Scientist: The target is a Roadblock/LC7 domain-containing protein from Micrococcales: MTATVETAIGSHVEPHEAPRDGADGAPDWDVLSRLLGSAAQPELVALGEAVEGIEAVLFCTADGLNLCTLGVFERDVGRLSALTSSIFSVAIALRKAARAEAHGMTVHLSAEDSHTILVSVELPGVGSFVLGAHATDVQHAVLLVETRRAAERITEKLAPSGR

The starting minibinder is: SLQERKLAEAVRKFARGLAAARTIAEKISHLQAFMRDLDGIIGNPETEPELRAMTETIKNMARISVEQLRAQ

Predicted structure:
Amino acid sequence: MTATVETAIGSHVEPHEAPRDGADGAPDWDVLSRLLGSAAQPELVALGEAVEGIEAVLFCTADGLNLCTLGVFERDVGRLSALTSSIFSVAIALRKAARAEAHGMTVHLSAEDSHTILVSVELPGVGSFVLGAHATDVQHAVLLVETRRAAERITEKLAPSGR
Amino acid sequence: SLQERKLAEAVRKFARGLAAARTIAEKISHLQAFMRDLDGIIGNPETEPELRAMTETIKNMARISVEQLRAQ
Repeated sequence: MTATVETAIGSHVEPHEAPRDGADGAPDWDVLSRLLGSAAQPELVALGEAVEGIEAVLFCTADGLNLCTLGVFERDVGRLSALTSSIFSVAIALRKAARAEAHGMTVHLSAEDSHTILVSVELPGVGSFVLGAHATDVQHAVLLVETRRAAERITEKLAPSGR
Repeated sequence: SLQERKLAEAVRKFARGLAAARTIAEKISHLQAFMRDLDGIIGNPETEPELRAMTETIKNMARISVEQLRAQ
């Protein structure tokens, strides 16, 4: 199943859930979520170009709200984002239950020639996010390295300098 | 805090401006005005470190959006 590139500017993006609407002390995250998705979109595109066989890429909050996708039909975006965040949350819980380090965690799911990589993106003061890539007929090590590189580029472009 | 209220106000003003913008030039103008509002928060020594980090990240989102629009 092949789908077109979608971004926060030209796509239906679920609002980031954190801000309270109308509260004087909290910003409205509806517009900020769209801006974040748009800012991350070039890195998702670059990832899709760097790894032949990528079928879907998505960037979502740790709570499962979509910010940006590639290769995902609009009707599937919400469900895929929620499933992505759920898998990542369970993996974190498993690592903690086993008394293992969960910072900088990568989740790798494989079935035959199909691979999924999930990595975290941490933006200080803003929150935690997940970048996910799904691909077939690829070297899984290449998908892993390139997905982590995309996550690093998002962080490098957005995170505060020296704070 | 006062700086949190200023951030919330800046975001509301930006959202209204962006919703009304019809051209790329208008969108860039609103993004740049937003970035100037955020600079006031970032530059204030009373701004808590976590709020400053959040505001800097938001400014980076806006800067990248301007770069993208200029490339069109």

All structures and binding outcomes here are computed predictions, not measurements.

Is the mutant with binder substitutions Thr57Gln and Arg63Lys worse at binding than the starting design?

Colleague: Yes, it is predicted to be far worse. In the starting binder's third helix, Thr57 sits against target Leu123, Val126 and Leu158, while Arg63 hydrogen-bonds to the backbone of target Lys157. The mutant cannot be placed reliably. A longer polar glutamine may suit that hydrophobic patch poorly, though the lysine could also contribute.

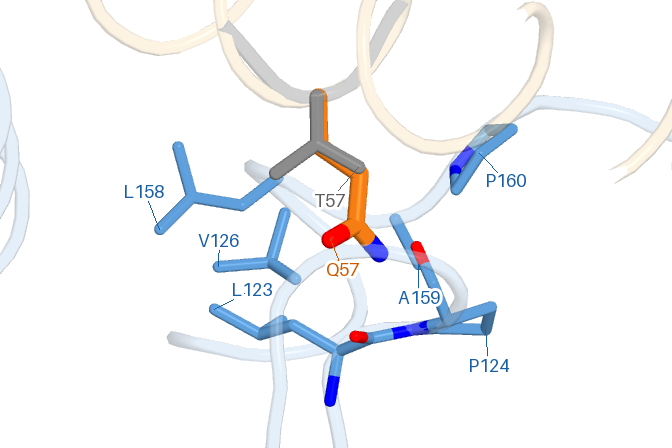
Thr57Gln is overlaid on the earlier pose, with the old side chain gray, the new one orange, and target residues including Leu123, Val126 and Leu158 blue. Here and below, any dashes link polar atoms that lie close in one sampled model; the description keeps to bonds found in a majority of the models.

Scientist: Will Ala8Arg and Ile64Val let the binder engage the target more strongly?

Colleague: Yes, more strongly in the prediction, so both carry forward in the best design so far. In the first helix, binder position 8 goes from grazing target Ala23, Asp24, Ala26 and Pro27 to grazing Asp28. The smaller Val64 keeps target Ala39 but loses Lys157 and Leu158. Elsewhere, packing on target Pro27 disappears, binder Arg12 meets target Asp28, and binder Thr57 hydrogen-bonds to the backbone of target Pro124. These indirect gains may explain the result, but neither substitution can take sole credit.

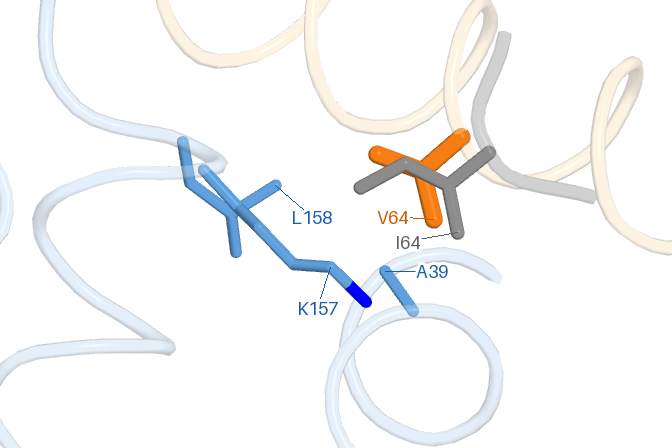
Ile64Val is shown with target Ala39, Lys157 and Leu158.

Scientist: What's the binding verdict on Glu56Trp with Met61Trp?

Colleague: Unfavorable: much weaker predicted binding, with no dependable pose. Binder Glu56 normally rests against target Pro160, and Met61 against the target helix at Leu35 and Leu36. Methionine can bend to fit, whereas rigid tryptophans may be too bulky at one or both sites.

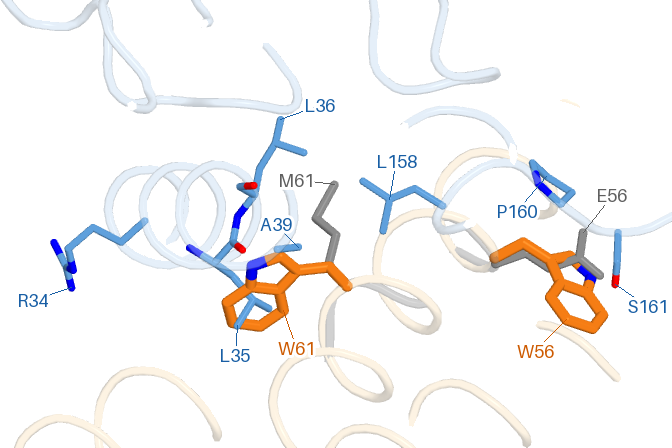
Met61Trp and Glu56Trp are overlaid on the earlier pose near target Leu35, Leu36 and Pro160.

Scientist: Does the mutant with Phe14Val and Gln68Ile bind worse than the best design so far?

Colleague: Yes, worse, as modelled. Binder Phe14 lies against target Val31, which the smaller valine hardly reaches. Binder Ile68 still touches target Pro42, but its side chain cannot make glutamine's hydrogen bonds to target Ser38. The pose also shifts, giving up packing at target Asp28 and Pro124, so several losses may add together.

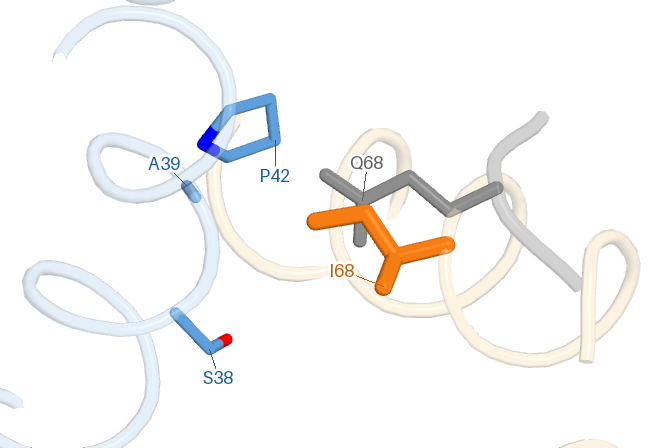
Gln68Ile is shown with target Ser38, Ala39 and Pro42.

Scientist: Will Arg8His and Leu18Trp give stronger engagement?

Colleague: No, it is predicted to be weaker. Both binder positions go from glancing contact to real packing, His8 against target Gly25 and Trp18 against target Val31. Binder Phe14 also gains target Leu35, while Arg12 stops packing against target Asp28. Given those gains, the contacts don't readily explain the decline.

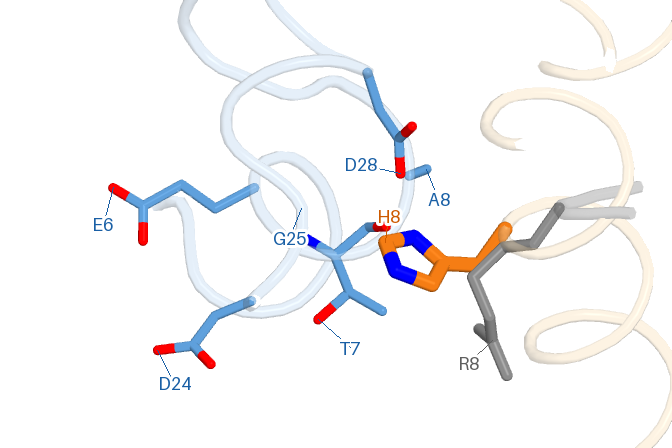
Arg8His is shown with target Asp24, Gly25 and Asp28.

Scientist: What's the verdict on Val11Lys with Ala53Asp?

Colleague: Unfavorable: computed binding is far weaker, and the binder's placement is uncertain. Before the change, binder Val11 nestles against target Asp28 and Leu32, and Ala53 against target Pro124. Both substitutions put charges where small nonpolar groups fit, and stripping water from those charges is probably costly.

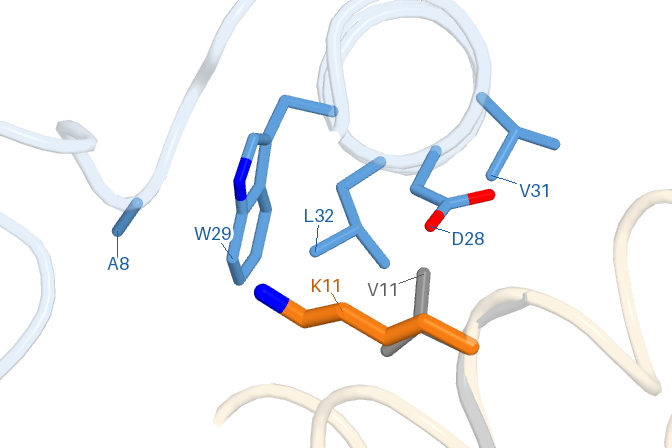
Val11Lys is overlaid on the earlier pose near target Asp28, Val31 and Leu32.

Scientist: Is the mutant with Arg12Tyr and Arg63Asn a worse binder than the best design so far?

Colleague: Yes, far worse in the prediction. Binder Arg12 forms a salt bridge with target Asp28, and Arg63 bonds to the backbone of target Lys157. Neither replacement keeps a steady contact, and binder Thr57 also loses its hydrogen bond to target Pro124. Which loss matters, if any, is unclear from this pair.

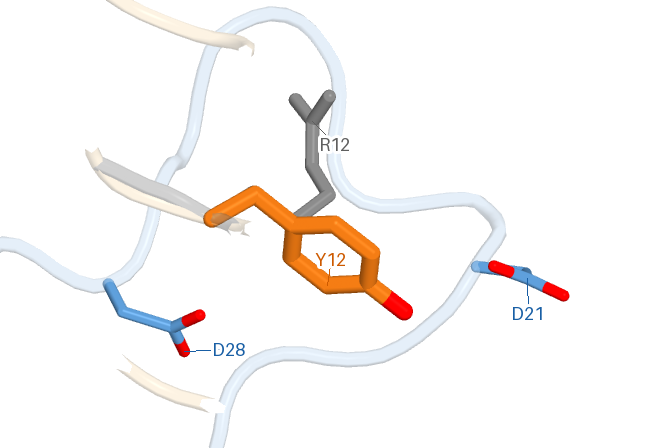
Arg12Tyr is shown with target Asp21 and Asp28, with the old binder overlaid on the new pose.

Scientist: Will Val11Lys with Asn60Arg make the binder hold on more strongly?

Colleague: No, it is expected to hold much less strongly, and no convincing pose emerges. Binder Asn60 hydrogen-bonds to the target backbone at Leu158 and Ala159, a spacing that long arginine may overshoot. The binder also gives up its valine beside target Leu32. Both Lys11 mutants fare badly, which casts suspicion on lysine without isolating it.

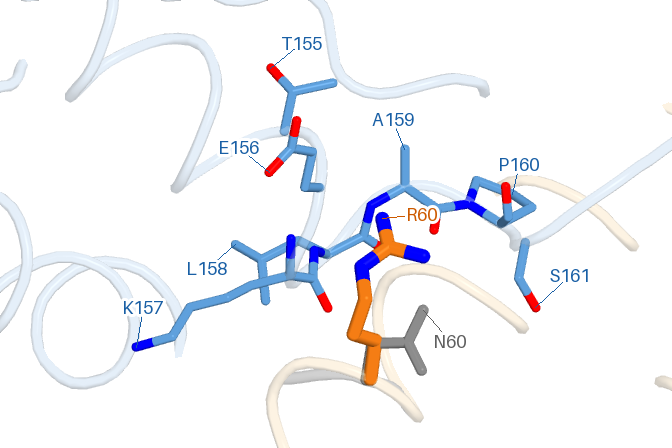
Asn60Arg is overlaid on the earlier pose near target Lys157, Leu158 and Ala159.

Scientist: What's the binding verdict on Met54Leu with Thr57Gln?

Colleague: Unfavorable: far weaker predicted binding. Binder Met54 ordinarily covers target Gly125, while Thr57 packs beside that loop and bonds to its backbone. The mutant has no trustworthy pose to inspect. Gln57 now accompanies a large drop with two different partners, suggesting that its amide is unwelcome among the target's leucines and valine.

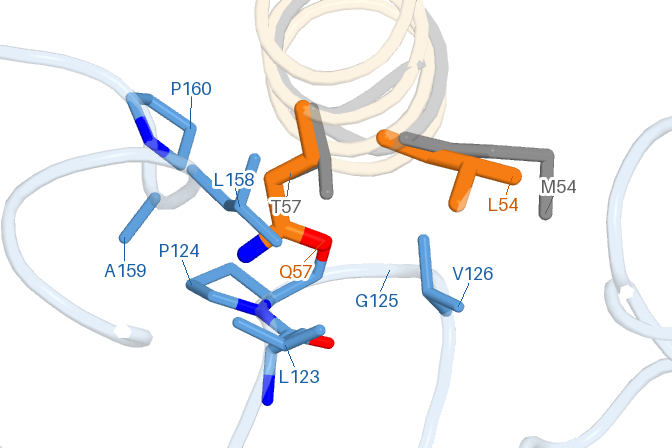
Thr57Gln and Met54Leu are overlaid on the earlier pose near target Leu123, Gly125, Val126 and Leu158.

Scientist: Is the mutant with Phe34Asp and Thr57Ile worse at binding than the best design so far?

Colleague: Yes, it is modelled as far worse. Phe34, in the binder's second helix, leans on target Leu32, and aspartate loses that contact. Binder Ile57 trades threonine's hydrogen bond for added packing on target Pro124 and Pro160, while binder Arg12 and Ala53 lose packing. I suspect the aspartate, since a charge replacing an aromatic ring could disturb both the interface and the binder's fold.

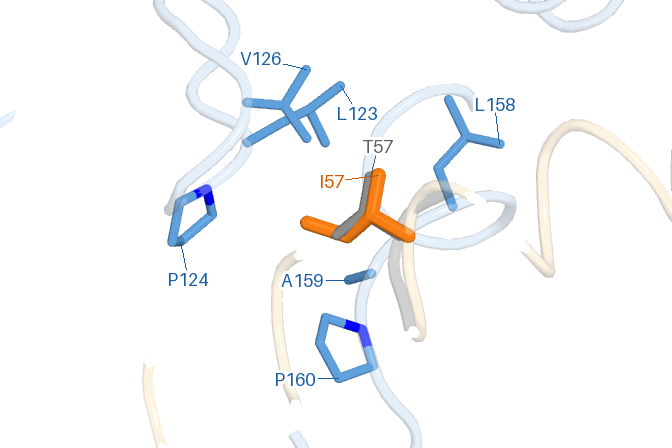
Thr57Ile is shown with target Leu123, Pro124, Val126, Leu158 and Pro160.

Scientist: Will Phe14Trp and Ala53Phe let the binder engage more strongly?

Colleague: No, less strongly, according to the prediction. Binder Trp14 keeps target Val31 and adds Leu35, while Phe53 keeps target Pro124 and adds Pro160. The binder's first helix picks up target Ala26 and Pro27, but its Val11 and Arg12 stop packing against target Asp28. The larger rings may gain local contact at the expense of the fit elsewhere.

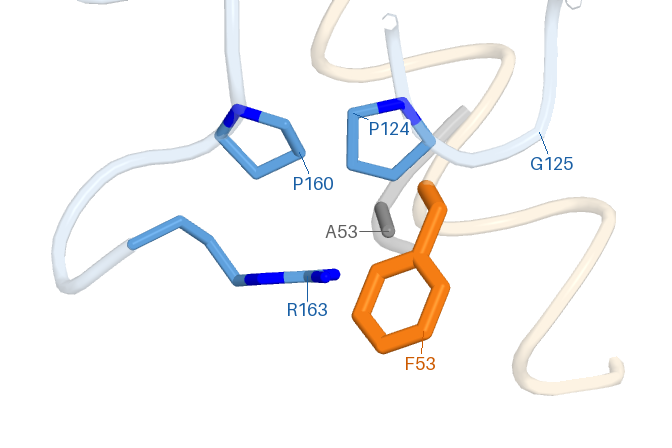
Ala53Phe is shown with target Pro124, Gly125 and Pro160.

Scientist: What's the verdict on Met54Leu with Ile58Val?

Colleague: Unfavorable: weaker computed binding. Binder Leu54 retains target Gly125 and adds Val126, and Val58 still reaches target Leu32. However, binder Arg12 loses its packing on target Asp28, and Thr57 its bond to target Pro124. Branching at one position and shortening at the other may subtly change how the helix sits.

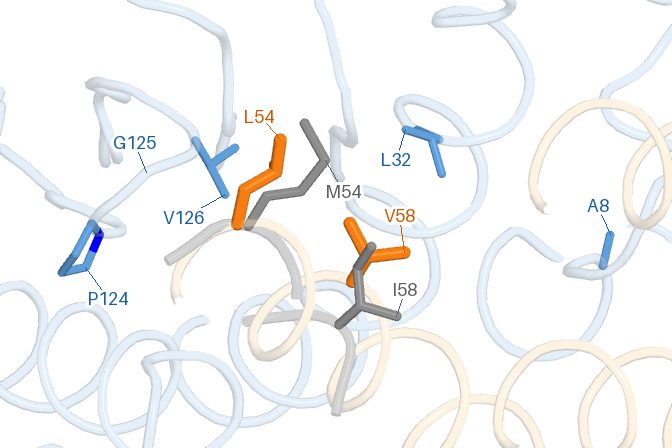
Met54Leu and Ile58Val are shown with target Leu32, Gly125 and Val126.

Scientist: Does the mutant with Arg12Pro and Arg63Leu bind worse than the best design so far?

Colleague: No, they're predicted to be comparable, and the substitutions are not kept. The salt bridge to target Asp28 and the bond to target Lys157 both vanish, while binder Phe14 gains target Leu35. Neither arginine therefore seems essential. Proline usually strains a helix, and the contacts don't fully explain why this pair is tolerated when tyrosine and asparagine are not.

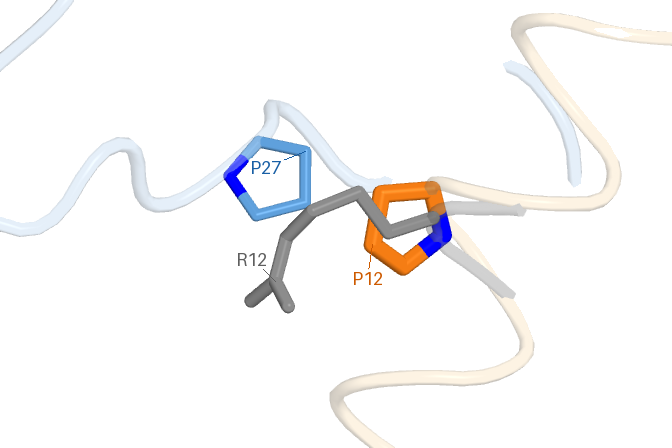
Arg12Pro is shown with target Pro27, with the old binder overlaid on the new pose.

Scientist: Will Thr57Ile with Val64Ile give stronger engagement?

Colleague: Yes, stronger in the prediction, and this becomes the best design so far. Binder Ile57 gives up the hydrogen bond but keeps target Leu123, Val126 and Leu158 and adds packing on Pro124 and Pro160, plausibly a better match for this nonpolar patch. The restored Ile64 reaches target Lys157 as well as Ala39. Binder Phe14 gains target Leu35, although binder Ala53 and Arg63 lose contacts. The two substitutions share the credit, and the result points further toward Asp34 as the earlier problem.

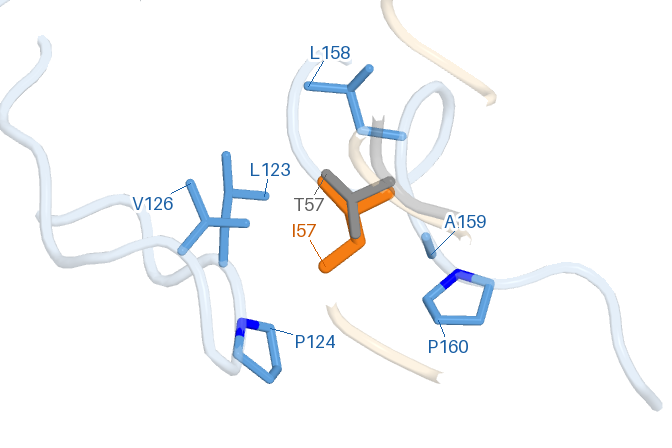
Thr57Ile is shown among target Leu123, Pro124, Val126, Leu158 and Pro160.

Scientist: What's the binding verdict on Glu50Thr with Ile57Phe?

Colleague: Unfavorable: much weaker modelled binding. Binder position 50 has no stable target contact with either side chain. Phe57 keeps target Leu123, Val126 and Leu158 but loses both prolines. Its binder neighbors Met54, Glu56 and Asn60 lose packing too, although Asn60 gains a bond to the backbone of target Lys157. The ring is probably too large here, though an indirect effect of Thr50 remains possible.

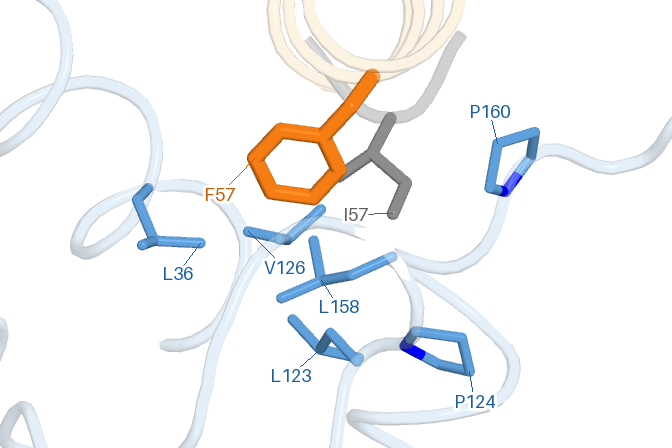
Ile57Phe is shown with target Leu123, Pro124, Val126, Leu158 and Pro160.

Scientist: Is the mutant with Met61Leu and Gln68Tyr worse at binding than the best design so far?

Colleague: Yes, it is predicted to be far worse, with no reliable bound arrangement. Binder Met61 fits against target Leu35 and Leu36, and Gln68 bonds to the backbone of target Ser38. Branched leucine may lack methionine's reach, and tyrosine may be too large to reproduce that bond. Either could be responsible.

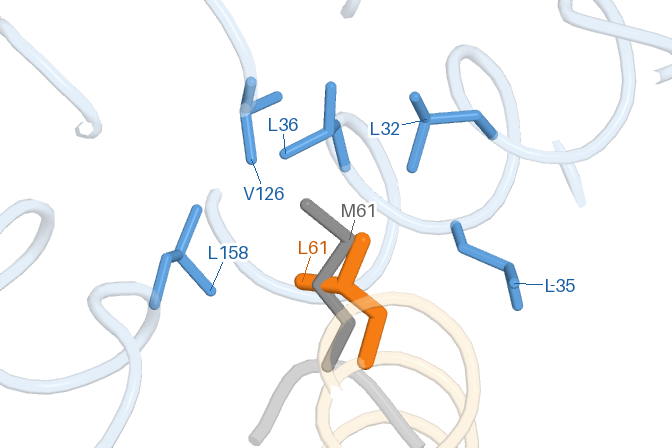
Met61Leu is shown with target Leu32, Leu35, Leu36, Val126 and Leu158.

Scientist: Which design is best overall?

Colleague: It is the one made by Thr57Ile and Val64Ile. Because position 64 is back to isoleucine, it differs from the start only by Ala8Arg and Thr57Ile. Its interface is confidently modelled, and its predicted binding is far better than the starting design's: SLQERKLREAVRKFARGLAAARTIAEKISHLQAFMRDLDGIIGNPETEPELRAMTEIIKNMARISVEQLRAQ

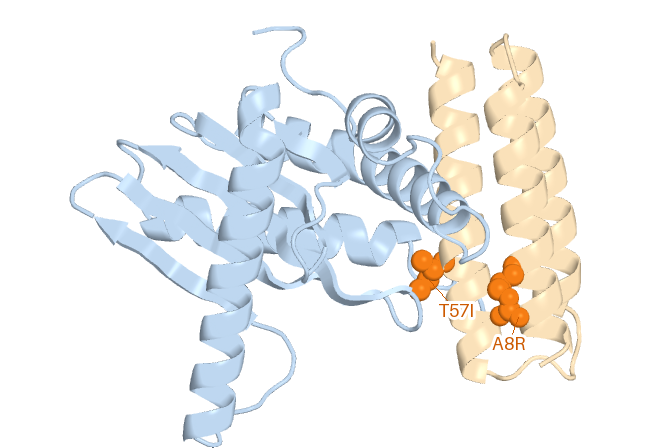
The final complex is shown with the target pale blue, the binder pale orange, and the Ala8Arg and Thr57Ile side chains as orange spheres.

Scientist: So what does this target want from a binder?

Colleague: The predictions favor closely fitted hydrophobic side chains along the binder's third helix. Ile57 meets the target patch of Leu123, Pro124, Val126, Leu158 and Pro160. Flexible Met54 covers target Gly125, while binder Ile58, Met61 and Ile64 follow the target helix from Leu32 to Ala39. From the other helices, binder Val11, Phe14, Ala15 and Phe34 add nonpolar cover for target Val31, Leu32 and Leu35.

Around that core, the favored design keeps the amides of Asn60 and Gln68 for hydrogen bonds to the target backbone, and Glu56 against target Pro160. Its Arg12 pairs with target Asp28, though that salt bridge appears dispensable.

The predictions disfavor mutants with charges at binder positions 11, 34 or 53, glutamine or phenylalanine at 57, or leucine or tryptophan at 61. Adding large aromatic rings also fares poorly, even when it adds contacts. Since the substitutions come in pairs, each of these single-position preferences remains an inference.